# Editing a minibinder against a transposase family protein

The target is a transposase family protein from Pseudomonadota, and the sequence used here may be a single domain of it.

Target sequence: MTAKVFEAALGIGAPWSVGAVEFDEATEVLTVPVDFKPGTRFKVSGQEELHPVHDTVVKTYRHLNFFQHECYLKVRTPRVKLGDGSVRLVEPDFAGRLSGFTLLFEALVLMLSQQMPFAAVARIVGESAYRCMQVCNR

The site combines helices, strands and loops. Its nonpolar residues include the target's helical V5, F6, A8, L112 and I124, strand residues F23 and L30, and loop residues F66 and F67. The target's E25, E28, N65, Q68, H69 and R123 add polar and charged groups.

The starting binder has 74 residues and three helices, and it cannot be placed reliably on the target.

Starting sequence: MSVRAYFRKLRELARIAGAASSSRSPEEAEVRFAQAYSNLNEYYLELDISGEMDEDDEEEAKRAFKKIIKSLLS

Backbone model:
């Protein structure tokens, strides 16, 4: 039940699924583990061929706050080995343009930046003004 | 939306979360929660931007959120 509710609320769908969501009482931060179904094959951007998972790395993305609480996605992110032997990371659909941000988080920063200085944006979203500025310079 | 209206809706979200954890129709409960959550999260942001939430309001909201999370994690 809990994982499905967070999947629906966060817009996470196949091949991705939510694991055991964690709320840290000391930091008051929500952490949402995201994984993929075993046996899933992935393609890299610009290609149609599907590849089996070579290995995984955990990548953490700042997502939209859950009310006043910071929310991070911890994504077990697959890498695939291509025919030329190179190993490529498969970015999830929700990954933002900057490292460590989701697309929705970046969209919020962009929207707020149209109405207020970066320092105010940073206060509201709980992120550095420099990082917020980088989102807008893309 | 006012702070009072926000808390009324936040209590409703907590009720939805409690019902979802014991629901016989988990798919329907998931949709109800997602819809209520999305709308209310935007209202919180608006109140925070406008400065209408005082320190006591923020603490009350944190308590309500913890109840929602505990219901979802149970």
């Amino acid at each position: 039940m809990t994982a499905k509710v967070f999947e629906a609320a966060l817009g996470i769908g196949a091949p991705w699924s939510v694991g055991a969501v964690e709320f840290d009482e000391a930091t008051e931060v929500l952490t949402v583990p995201v994984d993929f179904k075993p046996g899933t094959r992935f393609k890299v951007s610009g290609q149609e061929e599907l590849h089996p998972v070579h290995d995984t790395v955990v990548k953490t993305y700042r997502h939209l706050n859950f009310f006043q609480h910071e929310c991070y996605l911890k994504v077990r992110t697959p890498r695939v080995k291509l025919g030329d032997g190179s190993v490529r990371l498969v970015e999830p659909d929700f990954a933002g343009r900057l490292s460590g941000f989701t697309l929705l988080f970046e969209a919020l920063v962009l929207m707020l930046s149209q109405q207020m200085p970066f320092a105010a944006v940073a206060r509201i979203v709980g992120e550095s003004a420099y990082r917020c500025m980088q989102v807008c310079n893309r | 939306m006012s702070v009072r209206a926000y808390f009324r809706k936040l209590r409703e979200l907590a009720r939805i979360a409690g019902a979802a954890s014991s629901s016989r129709s988990p798919e329907e409960a998931e949709v109800r929660f997602a819809q209520a959550y999305s709308n209310l999260n935007e209202y919180y942001l608006e109140l925070d931007i406008s400065g209408e939430m005082d320190e006591d309001d923020e603490e009350e909201a944190k308590r309500a959120f913890k109840k929602i999370i505990k219901s979802l994690l149970s």

All structures and outcomes here are computed, not measured, and may be mistaken. Each trial edits the incumbent, the best binder so far.

## Trial 1: A34→V

What does A34→V do in the binder's second helix?

Result: Predicted affinity stays about the same. Alanine has no dependable contacts in the starting model, whereas the larger, branched valine rests against target A8. This small nonpolar contact brings no clear advantage, so the starting design remains the incumbent.

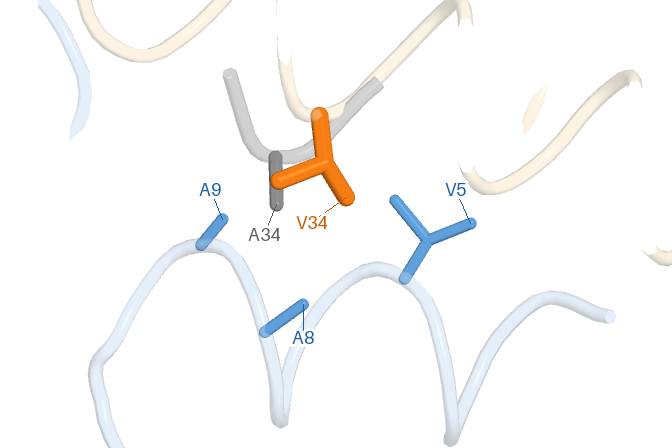
Binder A34→V with target V5, A8 and A9, showing the old side chain in gray, the new in orange and target residues in blue. Here and below, any dashes link polar atoms that lie close in one sampled model; the text counts only contacts that most of the models share.

## Trial 2: L13→K and D48→E

How does the binder fare with L13→K in helix 1 and D48→E in helix 2?

Result: Predicted affinity decreases, and both edits are dropped. Lysine puts a charge in place of a nonpolar side chain, while glutamate lengthens an acid by one carbon. Neither version docks reliably, so contacts cannot explain the loss.

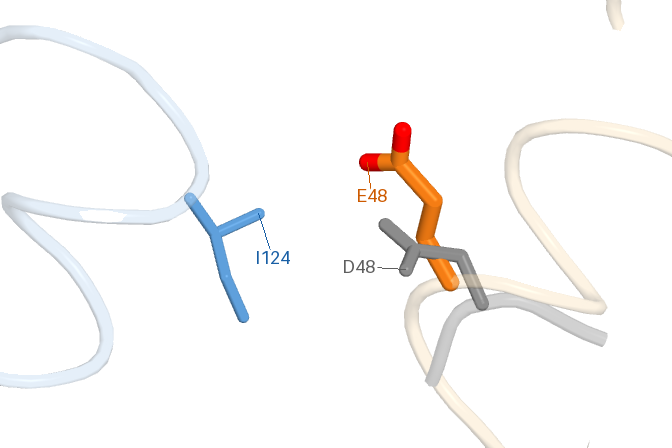
Binder D48→E with target I124, the old binder overlaid on the new pose.

## Trial 3: L40→Y and N41→F

What follows from placing neighbouring aromatic rings in helix 2, with L40→Y and N41→F?

Result: The pair decreases predicted affinity and is discarded. Both edits add bulk, and phenylalanine also removes an amide that can donate and accept hydrogen bonds. The binder's placement is uncertain before and after, and either edit could be responsible.

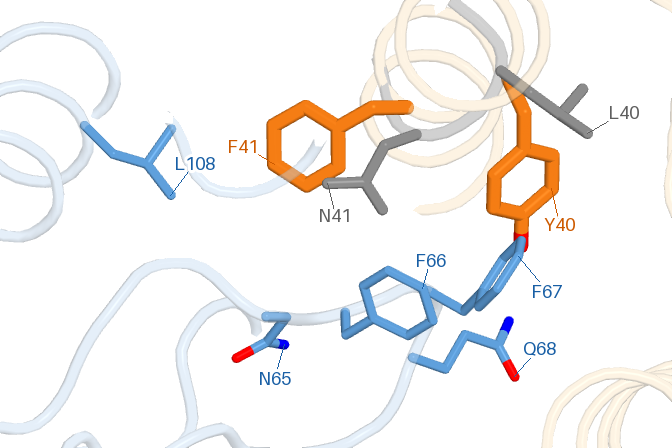
Binder L40→Y and N41→F with target N65, F66, F67, Q68 and L108.

## Trial 4: L45→I and K66→M

What happens when L45→I in helix 2 accompanies K66→M in helix 3?

Result: Predicted affinity decreases, so the incumbent stands. Isoleucine moves a branch closer to the backbone, and methionine removes a positive charge while keeping a long side chain. No trustworthy contacts exist to show which change matters.

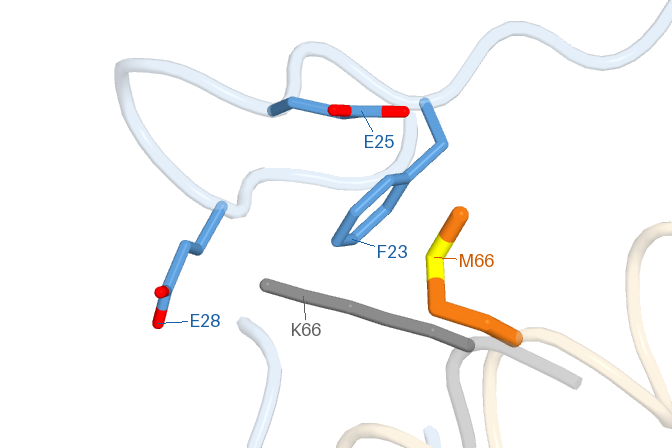
Binder K66→M with target F23, E25 and E28.

## Trial 5: E30→Y

How does E30→Y, early in helix 2, affect the design?

Result: Tyrosine decreases predicted affinity and is not kept. A flexible acid that favors helices gives way to a bulky, neutral ring. With both versions lacking a settled position on the target, the cause remains open.

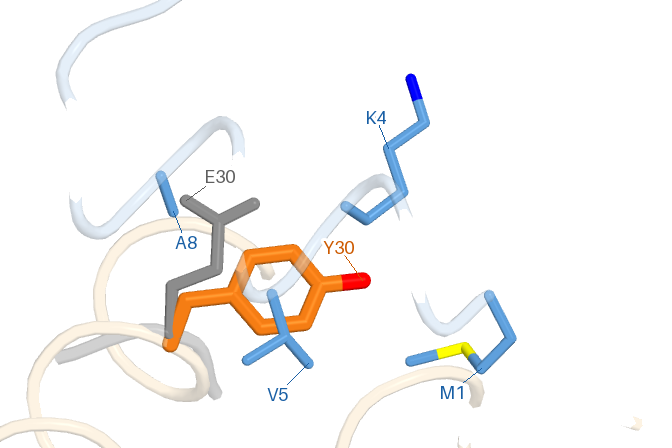
Binder E30→Y with target M1, K4, V5 and A8, the old binder overlaid on the new pose.

## Trial 6: E30→H

What does a smaller ring, E30→H, do at the same position?

Result: Predicted affinity again decreases, and glutamate stays. Histidine is polar but mostly uncharged, so both replacements tried here trade a negative charge for a ring. Glutamate's charge or helix preference may be useful, though no reliable contacts support that inference.

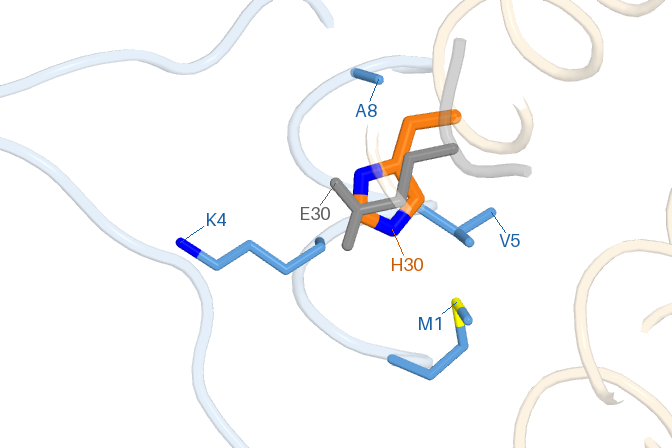
Binder E30→H with target M1, K4, V5 and A8.

## Trial 7: P26→S and D48→Y

What comes of editing both ends of helix 2, with P26→S and D48→Y?

Result: Predicted affinity is essentially unchanged, and neither edit is carried forward. Serine frees a backbone that proline constrains, while tyrosine replaces a short acid with an aromatic surface. Docking remains uncertain, and the edits could be individually neutral or could offset each other.

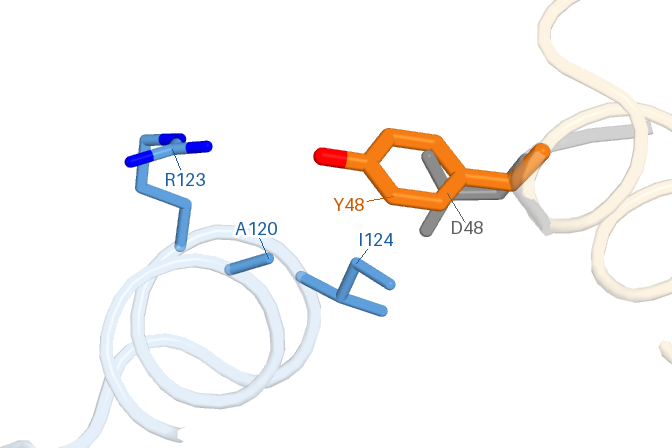
Binder D48→Y with target A120, R123 and I124, the old binder overlaid on the new pose.

## Trial 8: A34→S

How does the design respond to A34→S in helix 2?

Result: With serine, predicted affinity decreases, so alanine is retained. Neither model gives dependable contacts. Since valine is tolerated here and serine adds a hydroxyl, the position may prefer a nonpolar side chain.

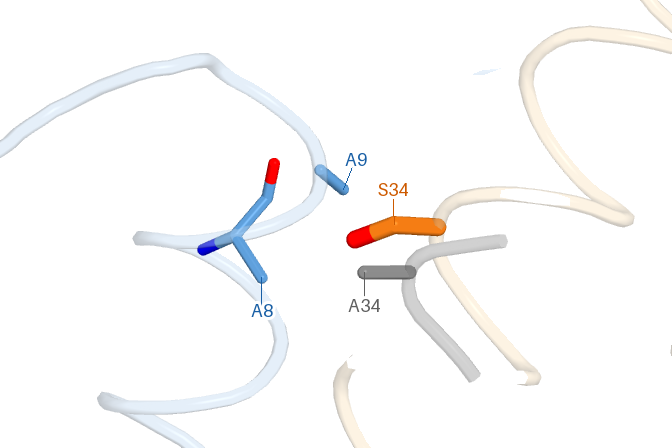
Binder A34→S with target A8 and A9.

## Trial 9: N41→M and L73→F

What is the effect of N41→M in helix 2 together with L73→F near the end of helix 3?

Result: These edits decrease predicted affinity and are set aside. Methionine replaces a polar amide, and phenylalanine enlarges an already nonpolar side chain. The binding geometry is unresolved in both designs, leaving the loss unexplained.

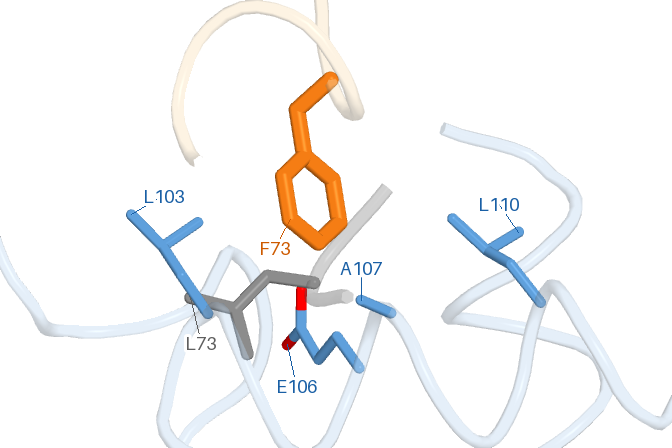
Binder L73→F with target L103, E106, A107 and L110, the old binder overlaid on the new pose.

## Trial 10: Y44→T

What happens with Y44→T in helix 2?

Result: Predicted affinity decreases, and tyrosine stays. Threonine offers much less surface and is generally less comfortable in a helix. Either property might contribute, but neither design is positioned firmly enough to tell.

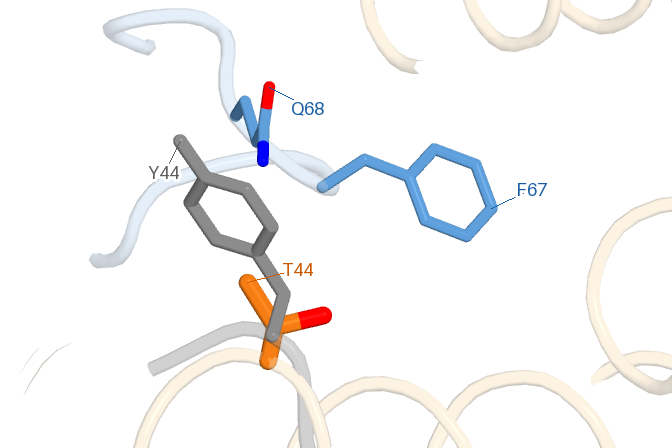
Binder Y44→T with target F67 and Q68.

## Trial 11: K62→R

What does exchanging basic residues, K62→R, do in helix 3?

Result: Predicted affinity holds roughly steady, and the starting design is still the incumbent. Arginine preserves the positive charge but spreads it over a broader, flat group. The binder's location stays uncertain with either residue.

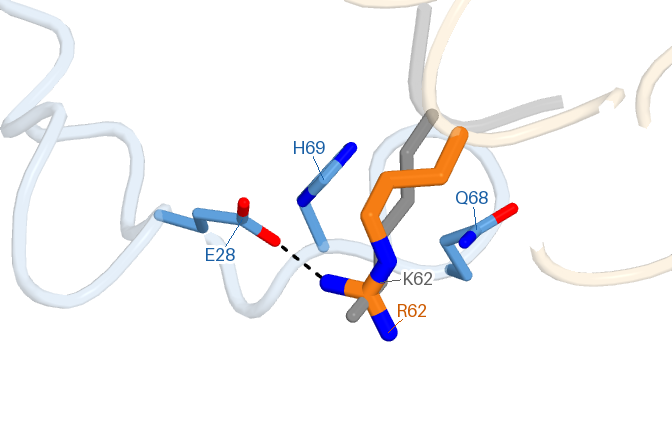
Binder K62→R with target E28, Q68 and H69.

## Trial 12: F65→M and K70→R

How does the binder fare with F65→M and K70→R, both in helix 3?

Result: Predicted affinity increases greatly, and this design becomes the incumbent. The previously unsettled binder now takes a well-defined position. Its M65 lies against target F66 and F67, and its R70 forms a salt bridge with target E25.

Flexible methionine may fit beside the target's aromatic loop more easily than a rigid phenylalanine, while arginine's long reach may suit the acidic partner. Because the edits arrive together, neither can take the credit alone.

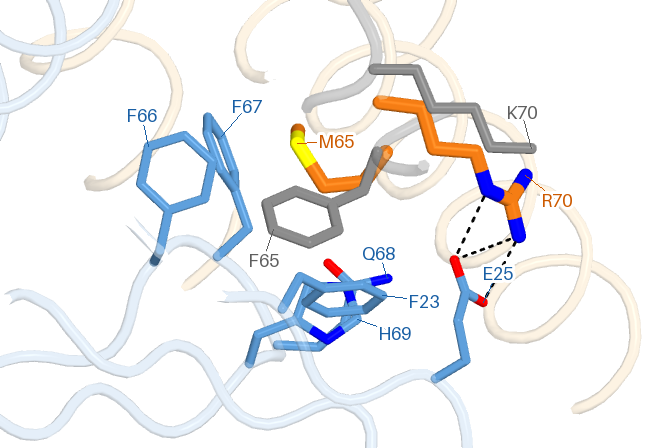
Binder F65→M and K70→R with target F23, E25, F66, F67, Q68 and H69.

## Trial 13: Y6→A and E58→S

What follows from shortening two side chains, with Y6→A in helix 1 and E58→S in helix 3?

Result: Predicted affinity decreases sharply, and the edits are rejected. In the incumbent, binder Y6 only grazes target F67 and binder E58 just brushes target Q68. Neither replacement keeps a consistent target contact.

Elsewhere, binder N41 loses its hydrogen bond to the backbone of target N65, binder D48 its salt bridge with target R123, and binder K62 its packing against target E28. In exchange, binder Y37 hydrogen-bonds to that N65 backbone, while target Q68 gains a backbone hydrogen bond from binder K62 and contact with binder M65. The reshuffling suggests that one or both edited residues help position the helices despite their light contacts.

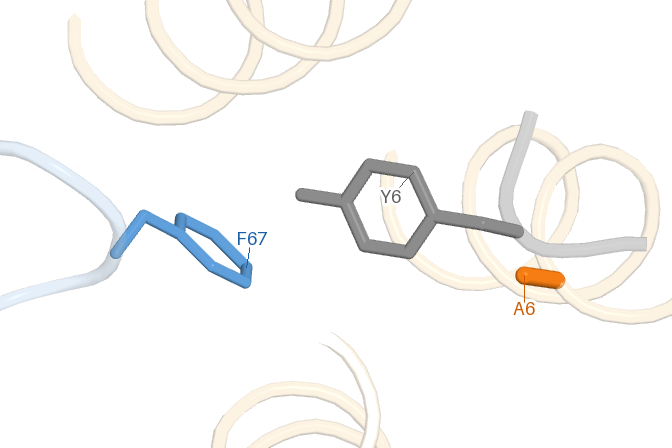
Binder Y6→A with target F67.

## Trial 14: F33→I and L40→M

What do two nonpolar exchanges in helix 2, F33→I and L40→M, produce?

Result: There is a large decrease in predicted affinity, so the incumbent stays. Each position keeps its partner, with binder residue 33 against target V5 and binder residue 40 against target F67. However, binder N41 and Y44 both lose their packing with that F67, and the hydrogen bond to the target's N65 backbone passes from binder N41 to Y37.

The altered shapes may change how helix 2 sits on the target loop, so preserving nonpolar character alone appears insufficient.

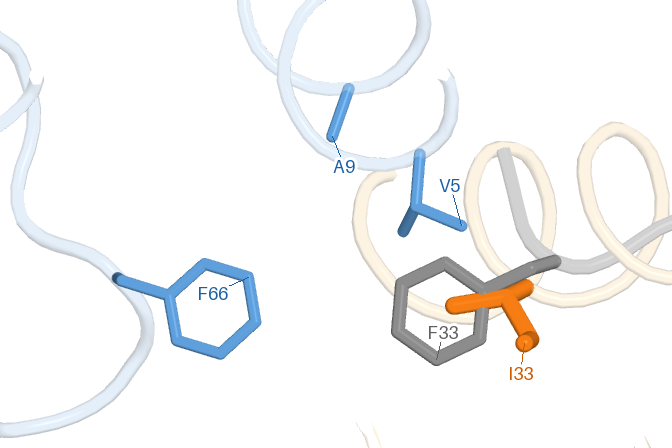
Binder F33→I with target V5, A9 and F66.

## Trial 15: L45→E and D48→H

How does the design respond when L45→E and D48→H move a negative charge along helix 2?

Result: Predicted affinity decreases steeply, and neither edit survives. Beforehand, binder L45 lightly contacts target L108 and I124, and binder D48 makes a salt bridge with target R123. Afterwards, the binder can no longer be placed reliably.

Glutamate would bring a charge to a nonpolar patch, and histidine would deprive the target's arginine of its acidic partner. Both are plausible costs, which this trial cannot separate.

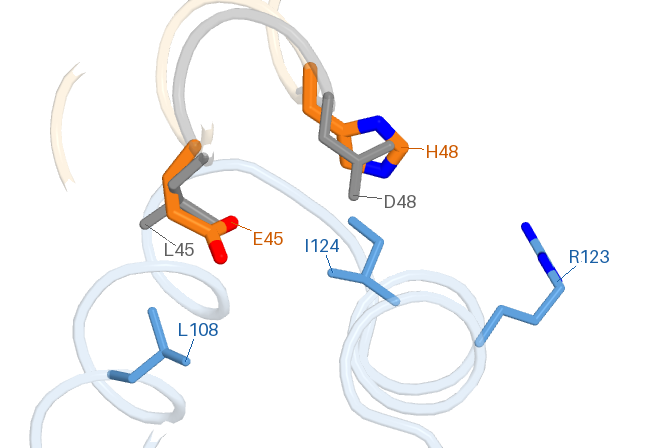
Binder L45→E and D48→H with target L108, R123 and I124.

## Trial 16: I49→Y

What is the effect of I49→Y in helix 2?

Result: Tyrosine greatly decreases predicted affinity, and isoleucine is kept. Binder I49 nestles against target L112 and I124, whereas the edited binder has no dependable docking position. This aliphatic patch probably suits a compact nonpolar side chain better than a long ring tipped with a hydroxyl.

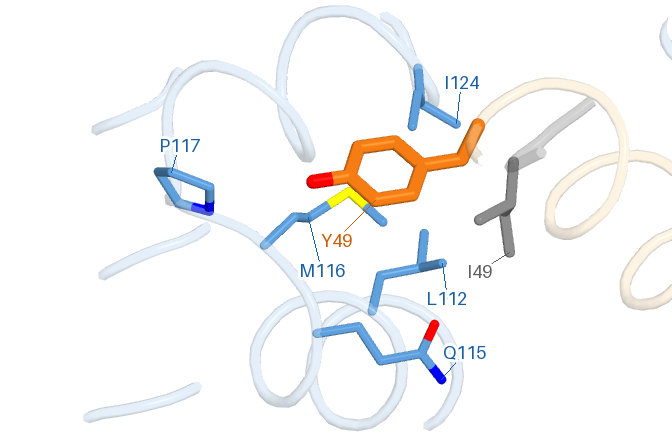
Binder I49→Y with target L112, Q115, M116, P117 and I124.

## Trial 17: M65→T

What happens with M65→T in helix 3?

Result: Predicted affinity increases by a wide margin, making this the new incumbent. Methionine contacts target F66 and F67. Threonine gives up the former, keeps the latter and adds a hydrogen bond to target H69. Binder L10 also comes to rest on target F67, and binder E58 gains a backbone hydrogen bond to target Q68.

This single edit isolates the benefit of threonine over methionine. Its hydroxyl plausibly suits the target's histidine, and its smaller size may let neighbouring residues settle around the loop.

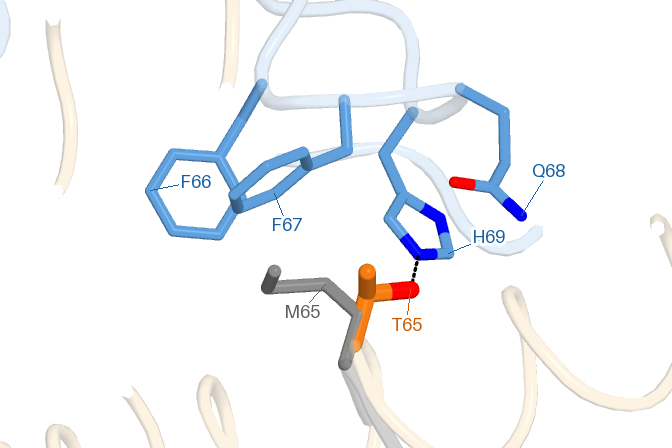
Binder M65→T with target F66, F67, Q68 and H69.

## Trial 18: D48→Y

What does D48→Y do on its own in helix 2 of this incumbent?

Result: Predicted affinity decreases, so aspartate remains. The salt bridge with target R123 gives way to packing against target I124. Binder Y37 gains a hydrogen bond to the target's F67 backbone, binder I49 reaches target M116, and binder I68 meets target F67. Meanwhile, binder Y6, L10 and L40 all lose their packing on that F67.

The new contacts apparently fail to repay these losses. The same edit is part of a neutral pair in trial 7, perhaps because that incumbent has no settled interface to disturb.

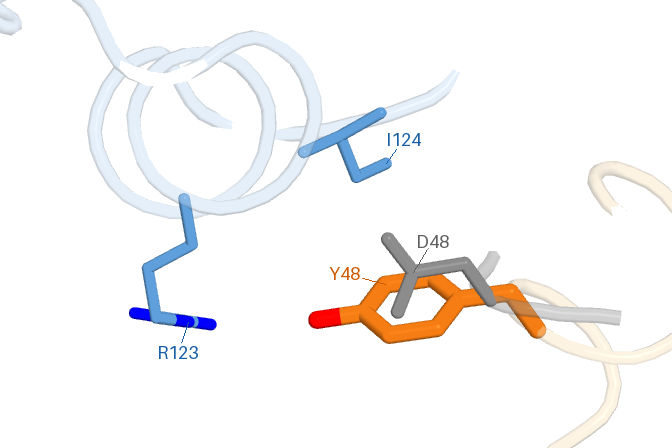
Binder D48→Y with target R123 and I124.

## Trial 19: K62→R

How does K62→R fare now that helix 3 carries T65 and R70?

Result: Predicted affinity is about level, and lysine is retained. Both side chains lie against target E28 and Q68 and form a salt bridge with that E28. Arginine loses the contact with target H69, and binder E58 loses its backbone hydrogen bond to target Q68. As in trial 11, the shared positive charge may matter more than the exact shape.

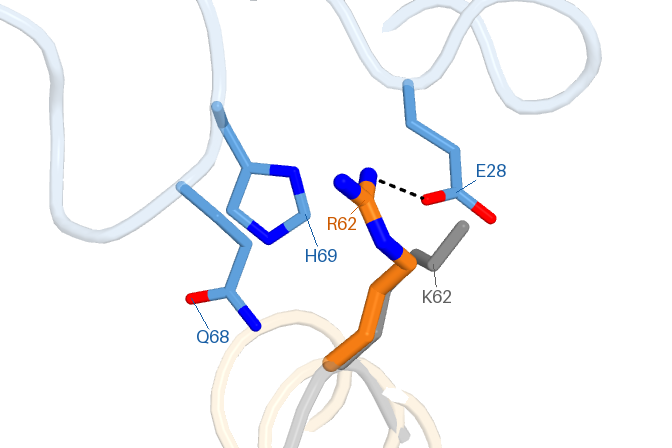
Binder K62→R with target E28, Q68 and H69.

## The best design

The best design comes from trial 17 and differs from the start by F65→T and K70→R. It has a confidently modelled interface and far higher predicted affinity than the starting binder.

Final sequence: MSVRAYFRKLRELARIAGAASSSRSPEEAEVRFAQAYSNLNEYYLELDISGEMDEDDEEEAKRATKKIIRSLLS

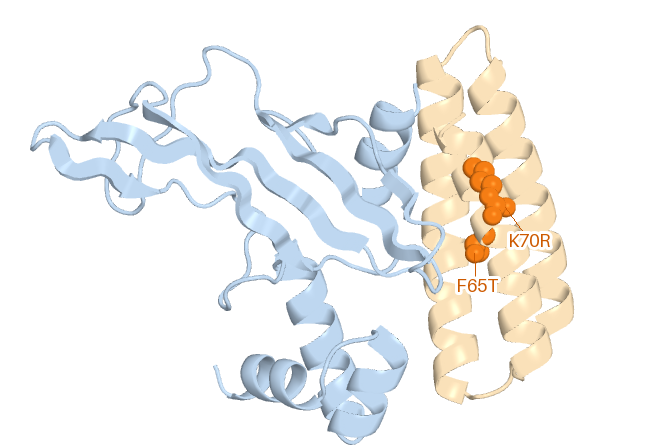
The final complex, with the target pale blue, the binder pale orange and side chains that differ from the start as orange spheres.

## What this target wants from a binder

The predictions favor a binder that surrounds target F67, here with Y6, L10, L13, Y37, L40, N41, Y44 and T65. Polar groups complete this largely nonpolar cradle: binder Y37 and N41 hydrogen-bond to the target loop's backbone, and a small hydroxyl-bearing residue at binder position 65 engages target H69.

Around the loop, the models favor complementary charges: an acid at binder position 48 for target R123, basic residues at 62 and 66 for target E28, and arginine at 70 for target E25, although that edit is never tested alone. Nonpolar binder residues cover other patches, with F33, L72 and L73 around target V5 and F6, I69 against target F23 and L30, and a compact I49 against target L112 and I124.

The predictions argue against tyrosine at binder positions 48 and 49 and, from less certain models, against rings at 30, serine at 34 and threonine at 44. They also disfavor shortening 6 and 58, reshaping 33 and 40, and moving the acid from 48 to 45, each tested only as a pair.